# Side-chain swaps in a minibinder against a DUF1428 protein

The starting design was a helical minibinder of 94 residues that rested its first and fourth helices against a DUF1428 domain-containing protein from Marinovum sp.

Target sequence: MYIEGLVIPVKKDRLEDYRIWAERLAQVFLDHGATRVVESVGHGLEQGKLTSFPRAVMLEDDEVAVFSWMEFPDKETRDTGMTAAFEDPRMGNTDDMPMDGKRIIFGGFETLVDRS

Starting binder: MSEEERRREKERRLLAKQLPFFIRQLLKYIDNERLREILKELKENPDEVTLEELKETFKEVYEIAKDYYDKNPDSSSMFAIIFQFAENIYNELQ

Predicted structure:
């Protein structure tokens, strides 16, 4: 299993717009090889003195942090699926993104422990 | 063929697909003749490029994108996402 992990700053008053957008994108990634997509809203996240989820994305007072991940069977499927998804017309227009794409962080993670 | 040779060929085939994808995405935002030249060369001779050449070419493409990103703080959210995607792949190649 290979994970694409994301932390996304989302304006509190745009969270429903984000949910709708994320639902569409989840289907795009599922159609391109993802096996599971999870979107989770942060609750009570501490600012931290050194590091934290809010600090990682320069979270503003009127925002929530979304912790998201996509599961793929392996890295090869993630690599090919990511490029295919980005070229999918359903990926949408930059003017319609319900958050600041400049502060999103994302990347790949090899599974170290997988218990269910 | 050895396991290492299979792994290198698999890596080569992947990068040979990823590199034209990134150039196409970058060209939506960056007016750059070098990017167009590289894309043309990759289309004409897709099976003749070595892994090492693809890595060197990806580095060149990444540096063009990074220079644009550093000089254009007003770049769109989608360009920033594409650039971060390219940067993640570049870091994997190191």
């Amino acid at each position: 299993m290979y994970i694409e992990g994301l932390v996304i700053p989302v304006k509190k008053d745009r969270l429903e717009d984000y949910r709708i957008w994320a639902e569409r994108l989840a289907q795009v990634f599922l159609d391109h090889g993802a096996t599971r997509v999870v979107e989770s809203v942060g609750h009570g996240l501490e600012q931290g003195k050194l590091t934290s989820f809010p600090r990682a994305v320069m979270l503003e007072d009127d925002e929530v942090a979304v912790f998201s991940w996509m599961e793929f069977p392996d890295k090869e499927t993630r690599d090919t699926g990511m490029t295919a998804a980005f070229e999918d017309p359903r990926m949408g227009n930059t003017d319609d993104m319900p958050m600041d794409g400049k502060r999103i962080i994302f990347g790949g993670f090899e599974t170290l422990v997988d218990r269910s | 063929m050895s396991e290492e040779e299979r792994r290198r060929e698999k890596e080569r085939r992947l990068l040979a697909k990823q590199l034209p994808f990134f150039i196409r995405q970058l060209l939506k935002y960056i007016d750059n003749e070098r990017l167009r030249e590289i894309l043309k060369e990759l289309k004409e001779n897709p099976d003749e490029v070595t892994l090492e050449e693809l890595k060197e070419t990806f580095k060149e493409v990444y540096e063009i994108a990074k220079d644009y990103y550093d000089k254009n703080p007003d770049s769109s959210s989608m360009f920033a996402i594409i650039f971060q995607f390219a940067e993640n792949i570049y870091n994997e190649l190191q």

All structures and binding outcomes here were computed, and none was tested experimentally.

Binder helix 1 lay along a target helix, pairing K10 and R24 with target E76 and E87. Helix 4 set I81 and F85 against target F86 and F106, while its polar S77, Q84 and N88 hydrogen-bonded to the target's backbone. Each mutant was made from the current lead, initially this design.

## 1. Q18R

Q18R was likely a major setback. The glutamine in helix 1 had only grazed target D79 and T83, and the mutant could not be placed reliably on the target. Arginine may have been too large for this spot, despite the nearby acid.

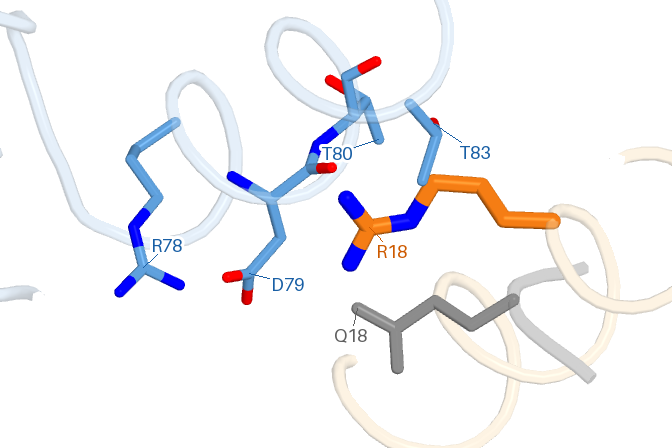
Q18R near target D79 and T83, with the old side chain gray, the new one orange and target residues blue. The close-ups each come from a single predicted structure, whose polar contacts are dashed; the text goes by what most predictions agree on, which may be fewer bonds.

## 2. F21K

F21K amounted to a predicted downgrade to binding. In helix 1, F21 had touched target T83, F86 and E87. Lysine kept T83 and E87 but lost F86, and a new hydrogen bond from binder Q18 to the backbone of target D79 apparently did not replace that aromatic contact.

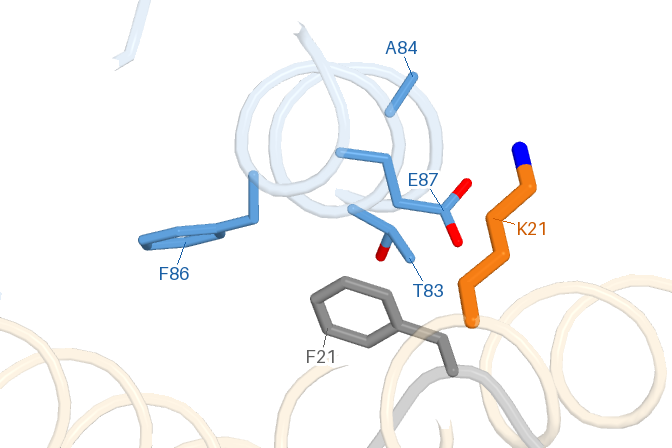
F21K beside target T83, F86 and E87.

## 3. K10M and I81F

K10M with I81F yielded a binder expected to grip less firmly than the current lead. Methionine still touched target E76 but could not form the salt bridge. At binder position 81, phenylalanine kept target F86 and F106 while trading M97 and G101 for I104, and neighboring I82 lost target F86. Either the missing charge or the rearranged packing could have been responsible.

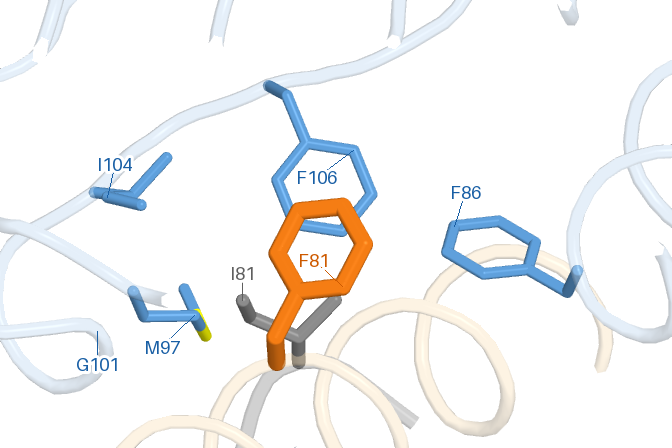
I81F among target F86, M97, G101, I104 and F106.

## 4. R24K

Carrying R24K, the modeled complex appeared far less stable than the current lead. R24 in helix 1 had formed a salt bridge with target E87, whereas the mutant had no dependable binding arrangement. Since lysine preserves the charge, the contacts did not explain so large a loss.

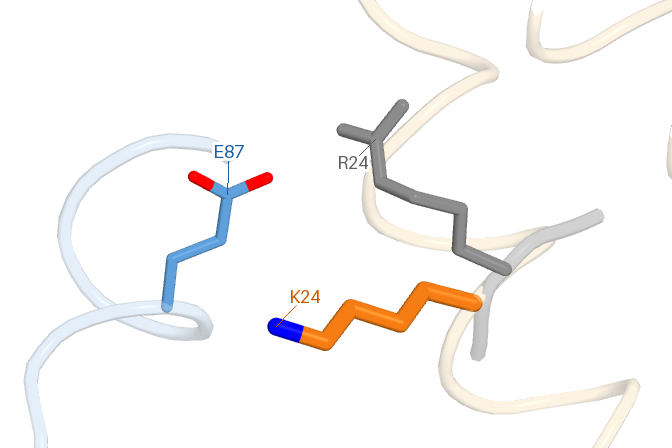
R24K near target E87.

## 5. S76W and Q84F

The complex bearing S76W and Q84F was likely much looser than with the current lead, and its geometry was uncertain. Binder loop residue S76 had only brushed target T94 and K102, while Q84 had hydrogen-bonded to the backbone of target I104 and F106. A phenylalanine side chain cannot make those bonds, and tryptophan may have crowded the target loop, but the effects were not separated.

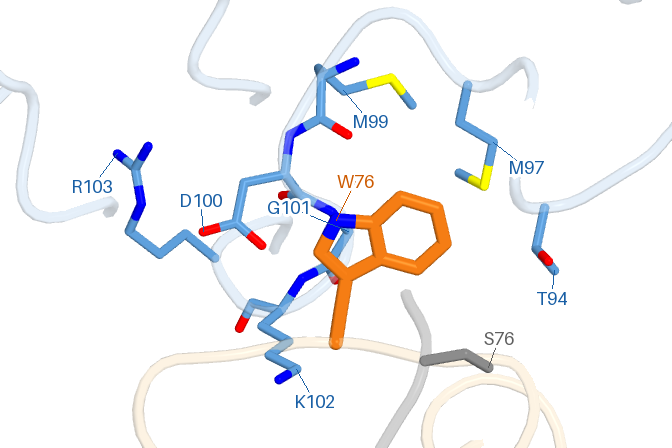
S76W overlaid on the earlier pose, near target T94, M97 and K102.

## 6. M78I

M78I was probably a severe setback. M78 in helix 4 had rested against target T94, and no convincing placement emerged after the swap. Isoleucine is also hydrophobic, but it is shorter and branches near the backbone, so it may have lacked the necessary reach.

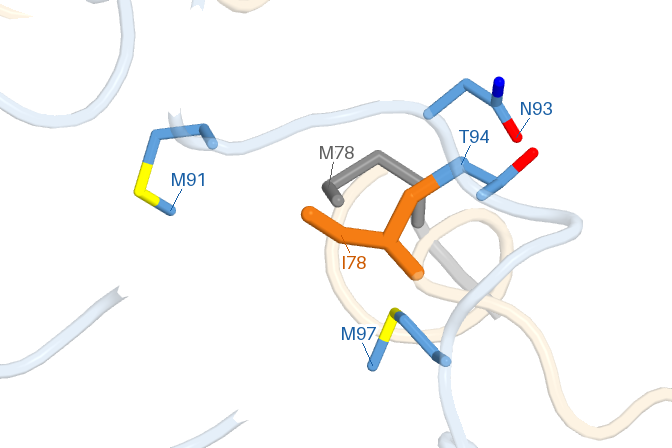
M78I near target M91, T94 and M97.

## 7. Q84E

Q84E was best regarded as a steep downgrade to predicted binding, and it left the binder's position unresolved. Glutamate resembles glutamine in shape, but it carries a negative charge and cannot donate hydrogen bonds. That probably suited the backbone carbonyls around target I104 and F106 poorly.

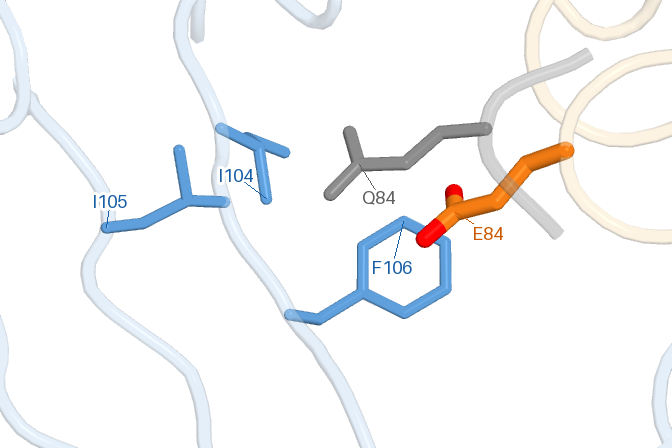
Q84E overlaid on the earlier pose, beside target I104, I105 and F106.

## 8. F85Y

F85Y gave a binder predicted to hold on about as firmly as the current lead. Tyrosine preserved the contacts from helix 4 to target M82, F86 and F106, losing only T83. The retained ring seemed to do much the same job, and the swap was not kept.

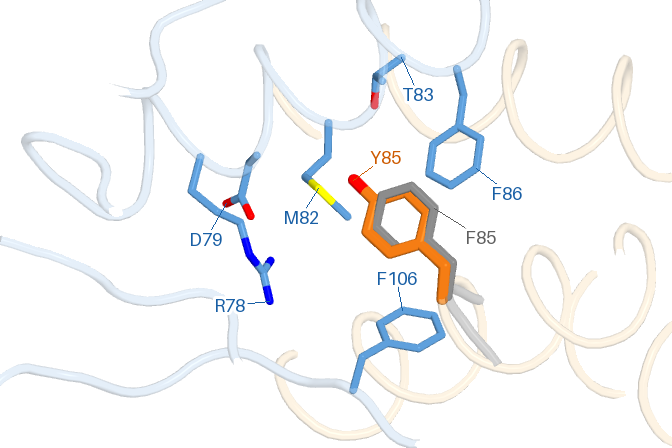
F85Y among target M82, T83, F86 and F106.

## 9. F21D

With F21D, the computed complex looked less stable than the current lead. Like lysine, aspartate lost target F86, and it also brought a negative charge close to target E87. Binder L14 and Q18 gained contacts, apparently without compensating. Losses with both charges suggested that the phenyl ring itself mattered.

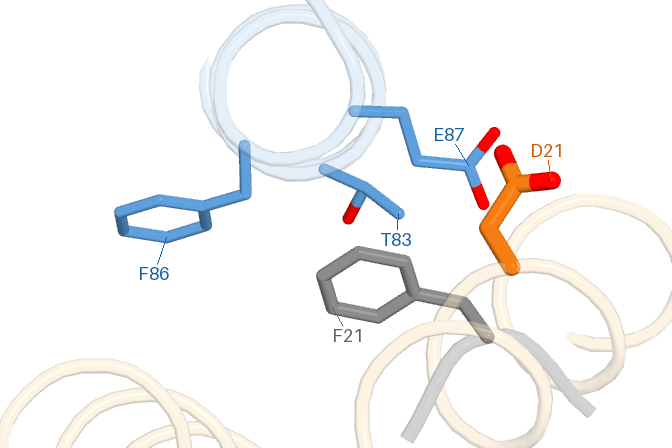
F21D beside target T83, F86 and E87.

## 10. F21W and N88V

The complex formed with F21W and N88V was likely far looser than with the current lead, and no trustworthy pose emerged. Valine removed the helix 4 amide that had bonded to the backbone of target F106. Tryptophan remained aromatic but may have been too bulky beside target T83, F86 and E87. Neither swap could be blamed individually.

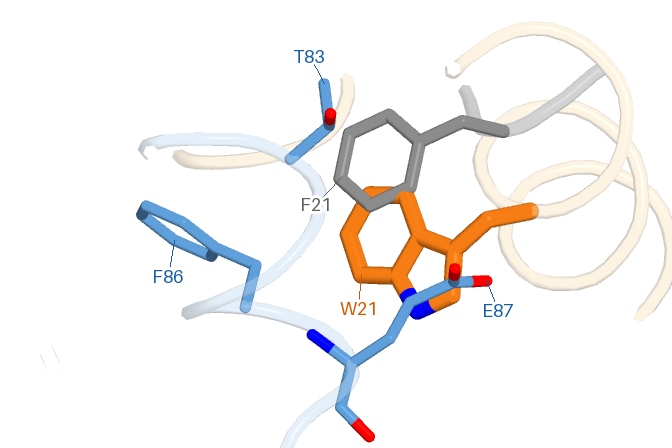
F21W overlaid on the earlier pose, beside target T83, F86 and E87.

## 11. S75D and I81A

Together, S75D and I81A were likely a large setback, leaving the binding mode in doubt. Alanine removed most of a side chain that had nestled among target F86, M97, G101 and F106, plausibly opening a cavity. Binder S75 had bonded to target K102 through its backbone, which aspartate retains, although the new charge could also have disturbed the binder's loop.

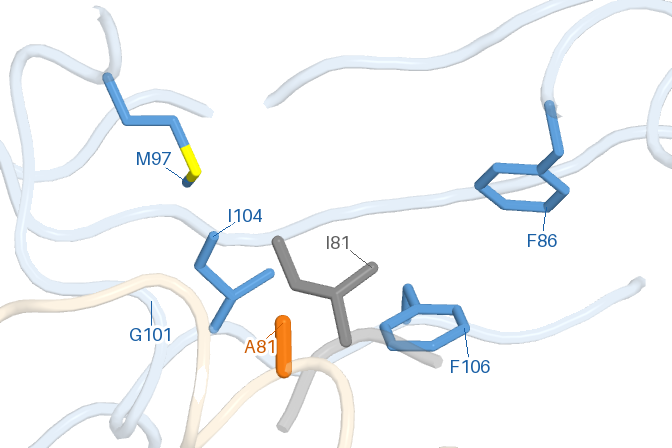
I81A among target F86, M97, G101 and F106.

## 12. K17R

K17R counted as an upgrade to predicted binding. The lysine in helix 1 had made no lasting target contact, whereas arginine lay against target T83 and formed a salt bridge with E87. Its longer reach and broad charged tip probably allowed both. Binder Q18 also gained packing and a hydrogen bond with target T83, which binder F21 no longer touched. This mutant became the current lead.

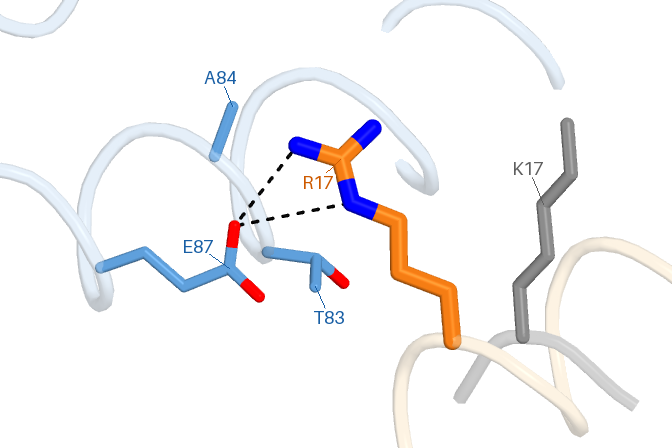
K17R beside target T83, A84 and E87.

## 13. N88Y and E92S

N88Y with E92S produced a binder expected to grip far less firmly than the current lead, with no well-defined placement. In helix 4, N88 had bonded to the backbone of target F106, and E92 had formed salt bridges with target K75 and R78. Serine removed an unfavorable charge near target D79, but losing the bridges, replacing the amide with a bulky ring, or both presumably cost more.

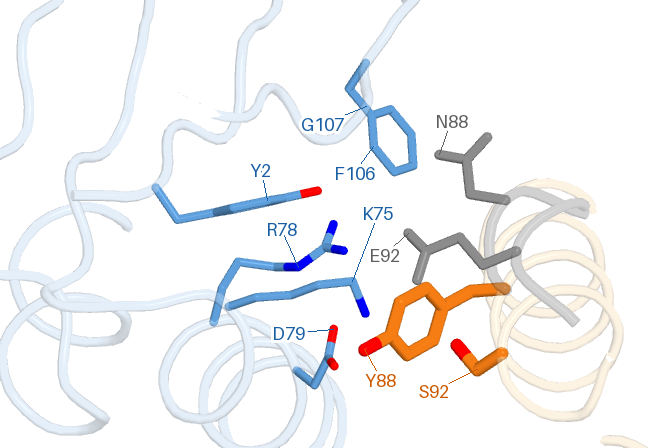
N88Y and E92S overlaid on the earlier pose, near target K75, R78, D79 and F106.

## 14. R24A

Carrying R24A, the modeled complex appeared about as stable as the current lead. By now binder R24 only skimmed target E87, and alanine made no steady contact. Binder R17 had perhaps made R24 dispensable by taking over the salt bridge, which could explain the contrast with R24K. The swap was not carried forward.

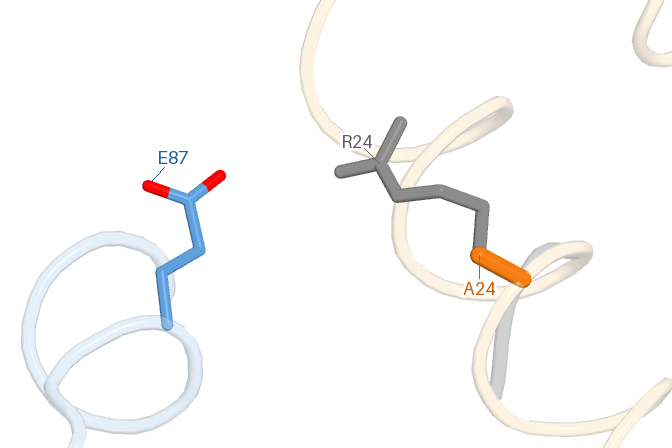
R24A near target E87.

## 15. Q84K

The complex bearing Q84K was likely tighter than with the current lead. In that lead, Q84 merely leaned on target F106. Lysine kept this contact, added packing against target K102, and hydrogen-bonded to the backbone of G101, K102 and I104, although binder I81 lost target I104. A positively charged donor suits a cluster of carbonyl oxygens, a reading consistent with the predicted loss for Q84E. The swap joined K17R in the current lead.

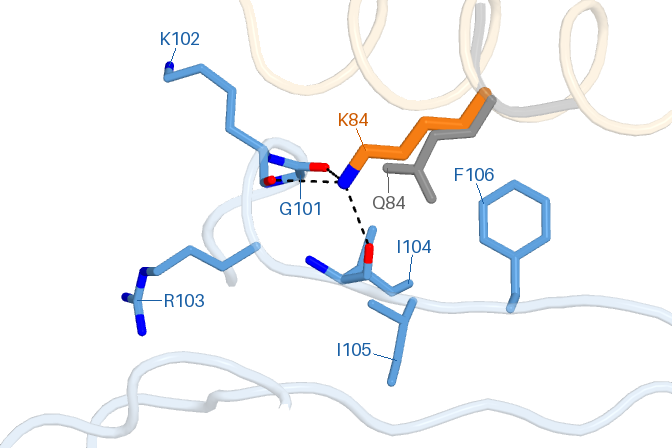
Q84K beside target G101, K102, I104 and F106.

## 16. E41R

E41R was likely a serious setback. E41 sat in binder helix 2 without any persistent target contact, yet the mutant could not be positioned with confidence. The interface contacts offered no explanation, though reversing the charge might have unsettled the binder itself.

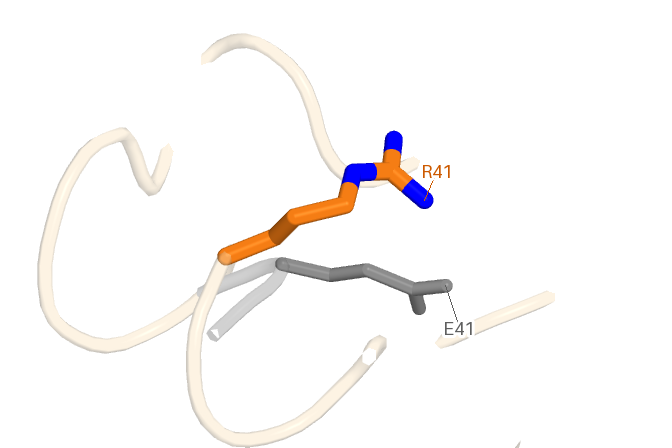
E41R overlaid on the earlier pose, with no target residue close enough to be drawn.

## 17. F85R

F85R came out as roughly neutral for predicted binding. Arginine still lay against target F86 and F106 and now hydrogen-bonded to T83, but it lost M82. Binder L14 gained target T83, while binder I81 and I82 lost target F106 and F86, respectively. The gains and losses seemed to cancel, and the current lead kept its phenylalanine.

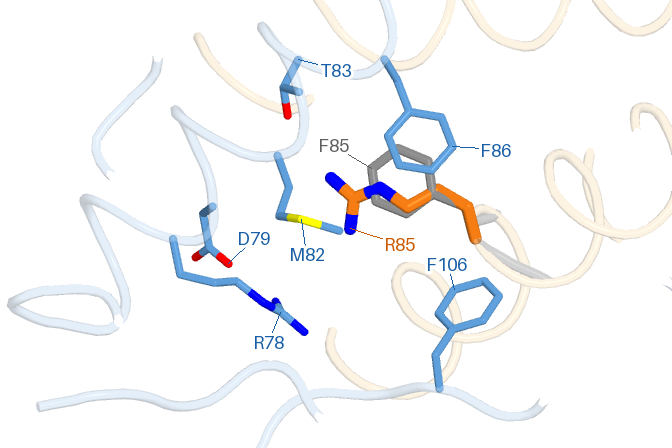
F85R among target M82, T83, F86 and F106.

## 18. M78W and F85R

M78W with F85R yielded a binder predicted to grip more firmly than the current lead. Binder M78 had touched target T94 and M97, whereas tryptophan spread across F86, M91 and M97. Binder R85 contacted target M82, F86 and F106 and hydrogen-bonded to T83, despite the like charge of target R78 nearby. Binder R17 also reached target A84, and the backbone of binder P73 bonded to target K102.

Because F85R alone had been neutral on the same lead, tryptophan's broader hydrophobic contact probably made the difference, though it may have depended on the arginine. Both swaps were kept.

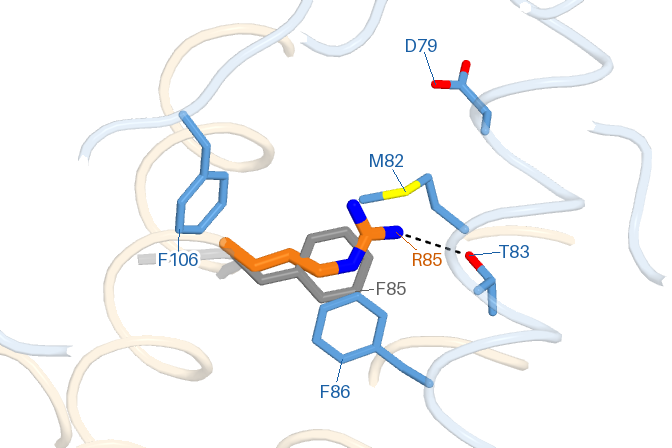
F85R in the double mutant, beside target M82, T83, F86 and F106.

## The resulting design

The best design overall carried K17R, M78W, Q84K and F85R. It had a confidently modeled interface and was predicted to bind far better than the starting design.

Final binder: MSEEERRREKERRLLARQLPFFIRQLLKYIDNERLREILKELKENPDEVTLEELKETFKEVYEIAKDYYDKNPDSSSWFAIIFKRAENIYNELQ

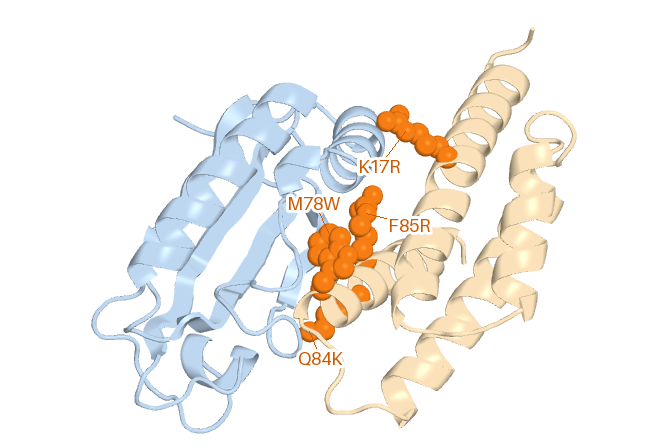
The whole final complex, with the target pale blue, the binder pale orange and the side chains changed from the start as orange spheres.

## What the target wants from a binder

The predictions favored hydrophobic cover over target F86, M91, M97 and F106, supplied by binder F21, W78, I81 and I82. Position 85 was more permissive, accepting phenylalanine, tyrosine or arginine, each of which has a flat group that can lie against the target's rings.

Around that center, they favored polar groups with specific partners: arginine at binder position 17 for target E87, and lysine at 84 for the backbone of target G101, K102 and I104. The best design also retained the backbone-binding side chains of S77 and N88 and the salt bridges of K10 and E92, although none was changed alone.

The single swaps to avoid, by these predictions, were lysine or aspartate at binder position 21, isoleucine at 78, glutamate at 84, and arginine at 18 or 41. Lysine at 24 was also disfavored while that position held the salt bridge to target E87, whereas alanine was tolerated there once binder R17 supplied it.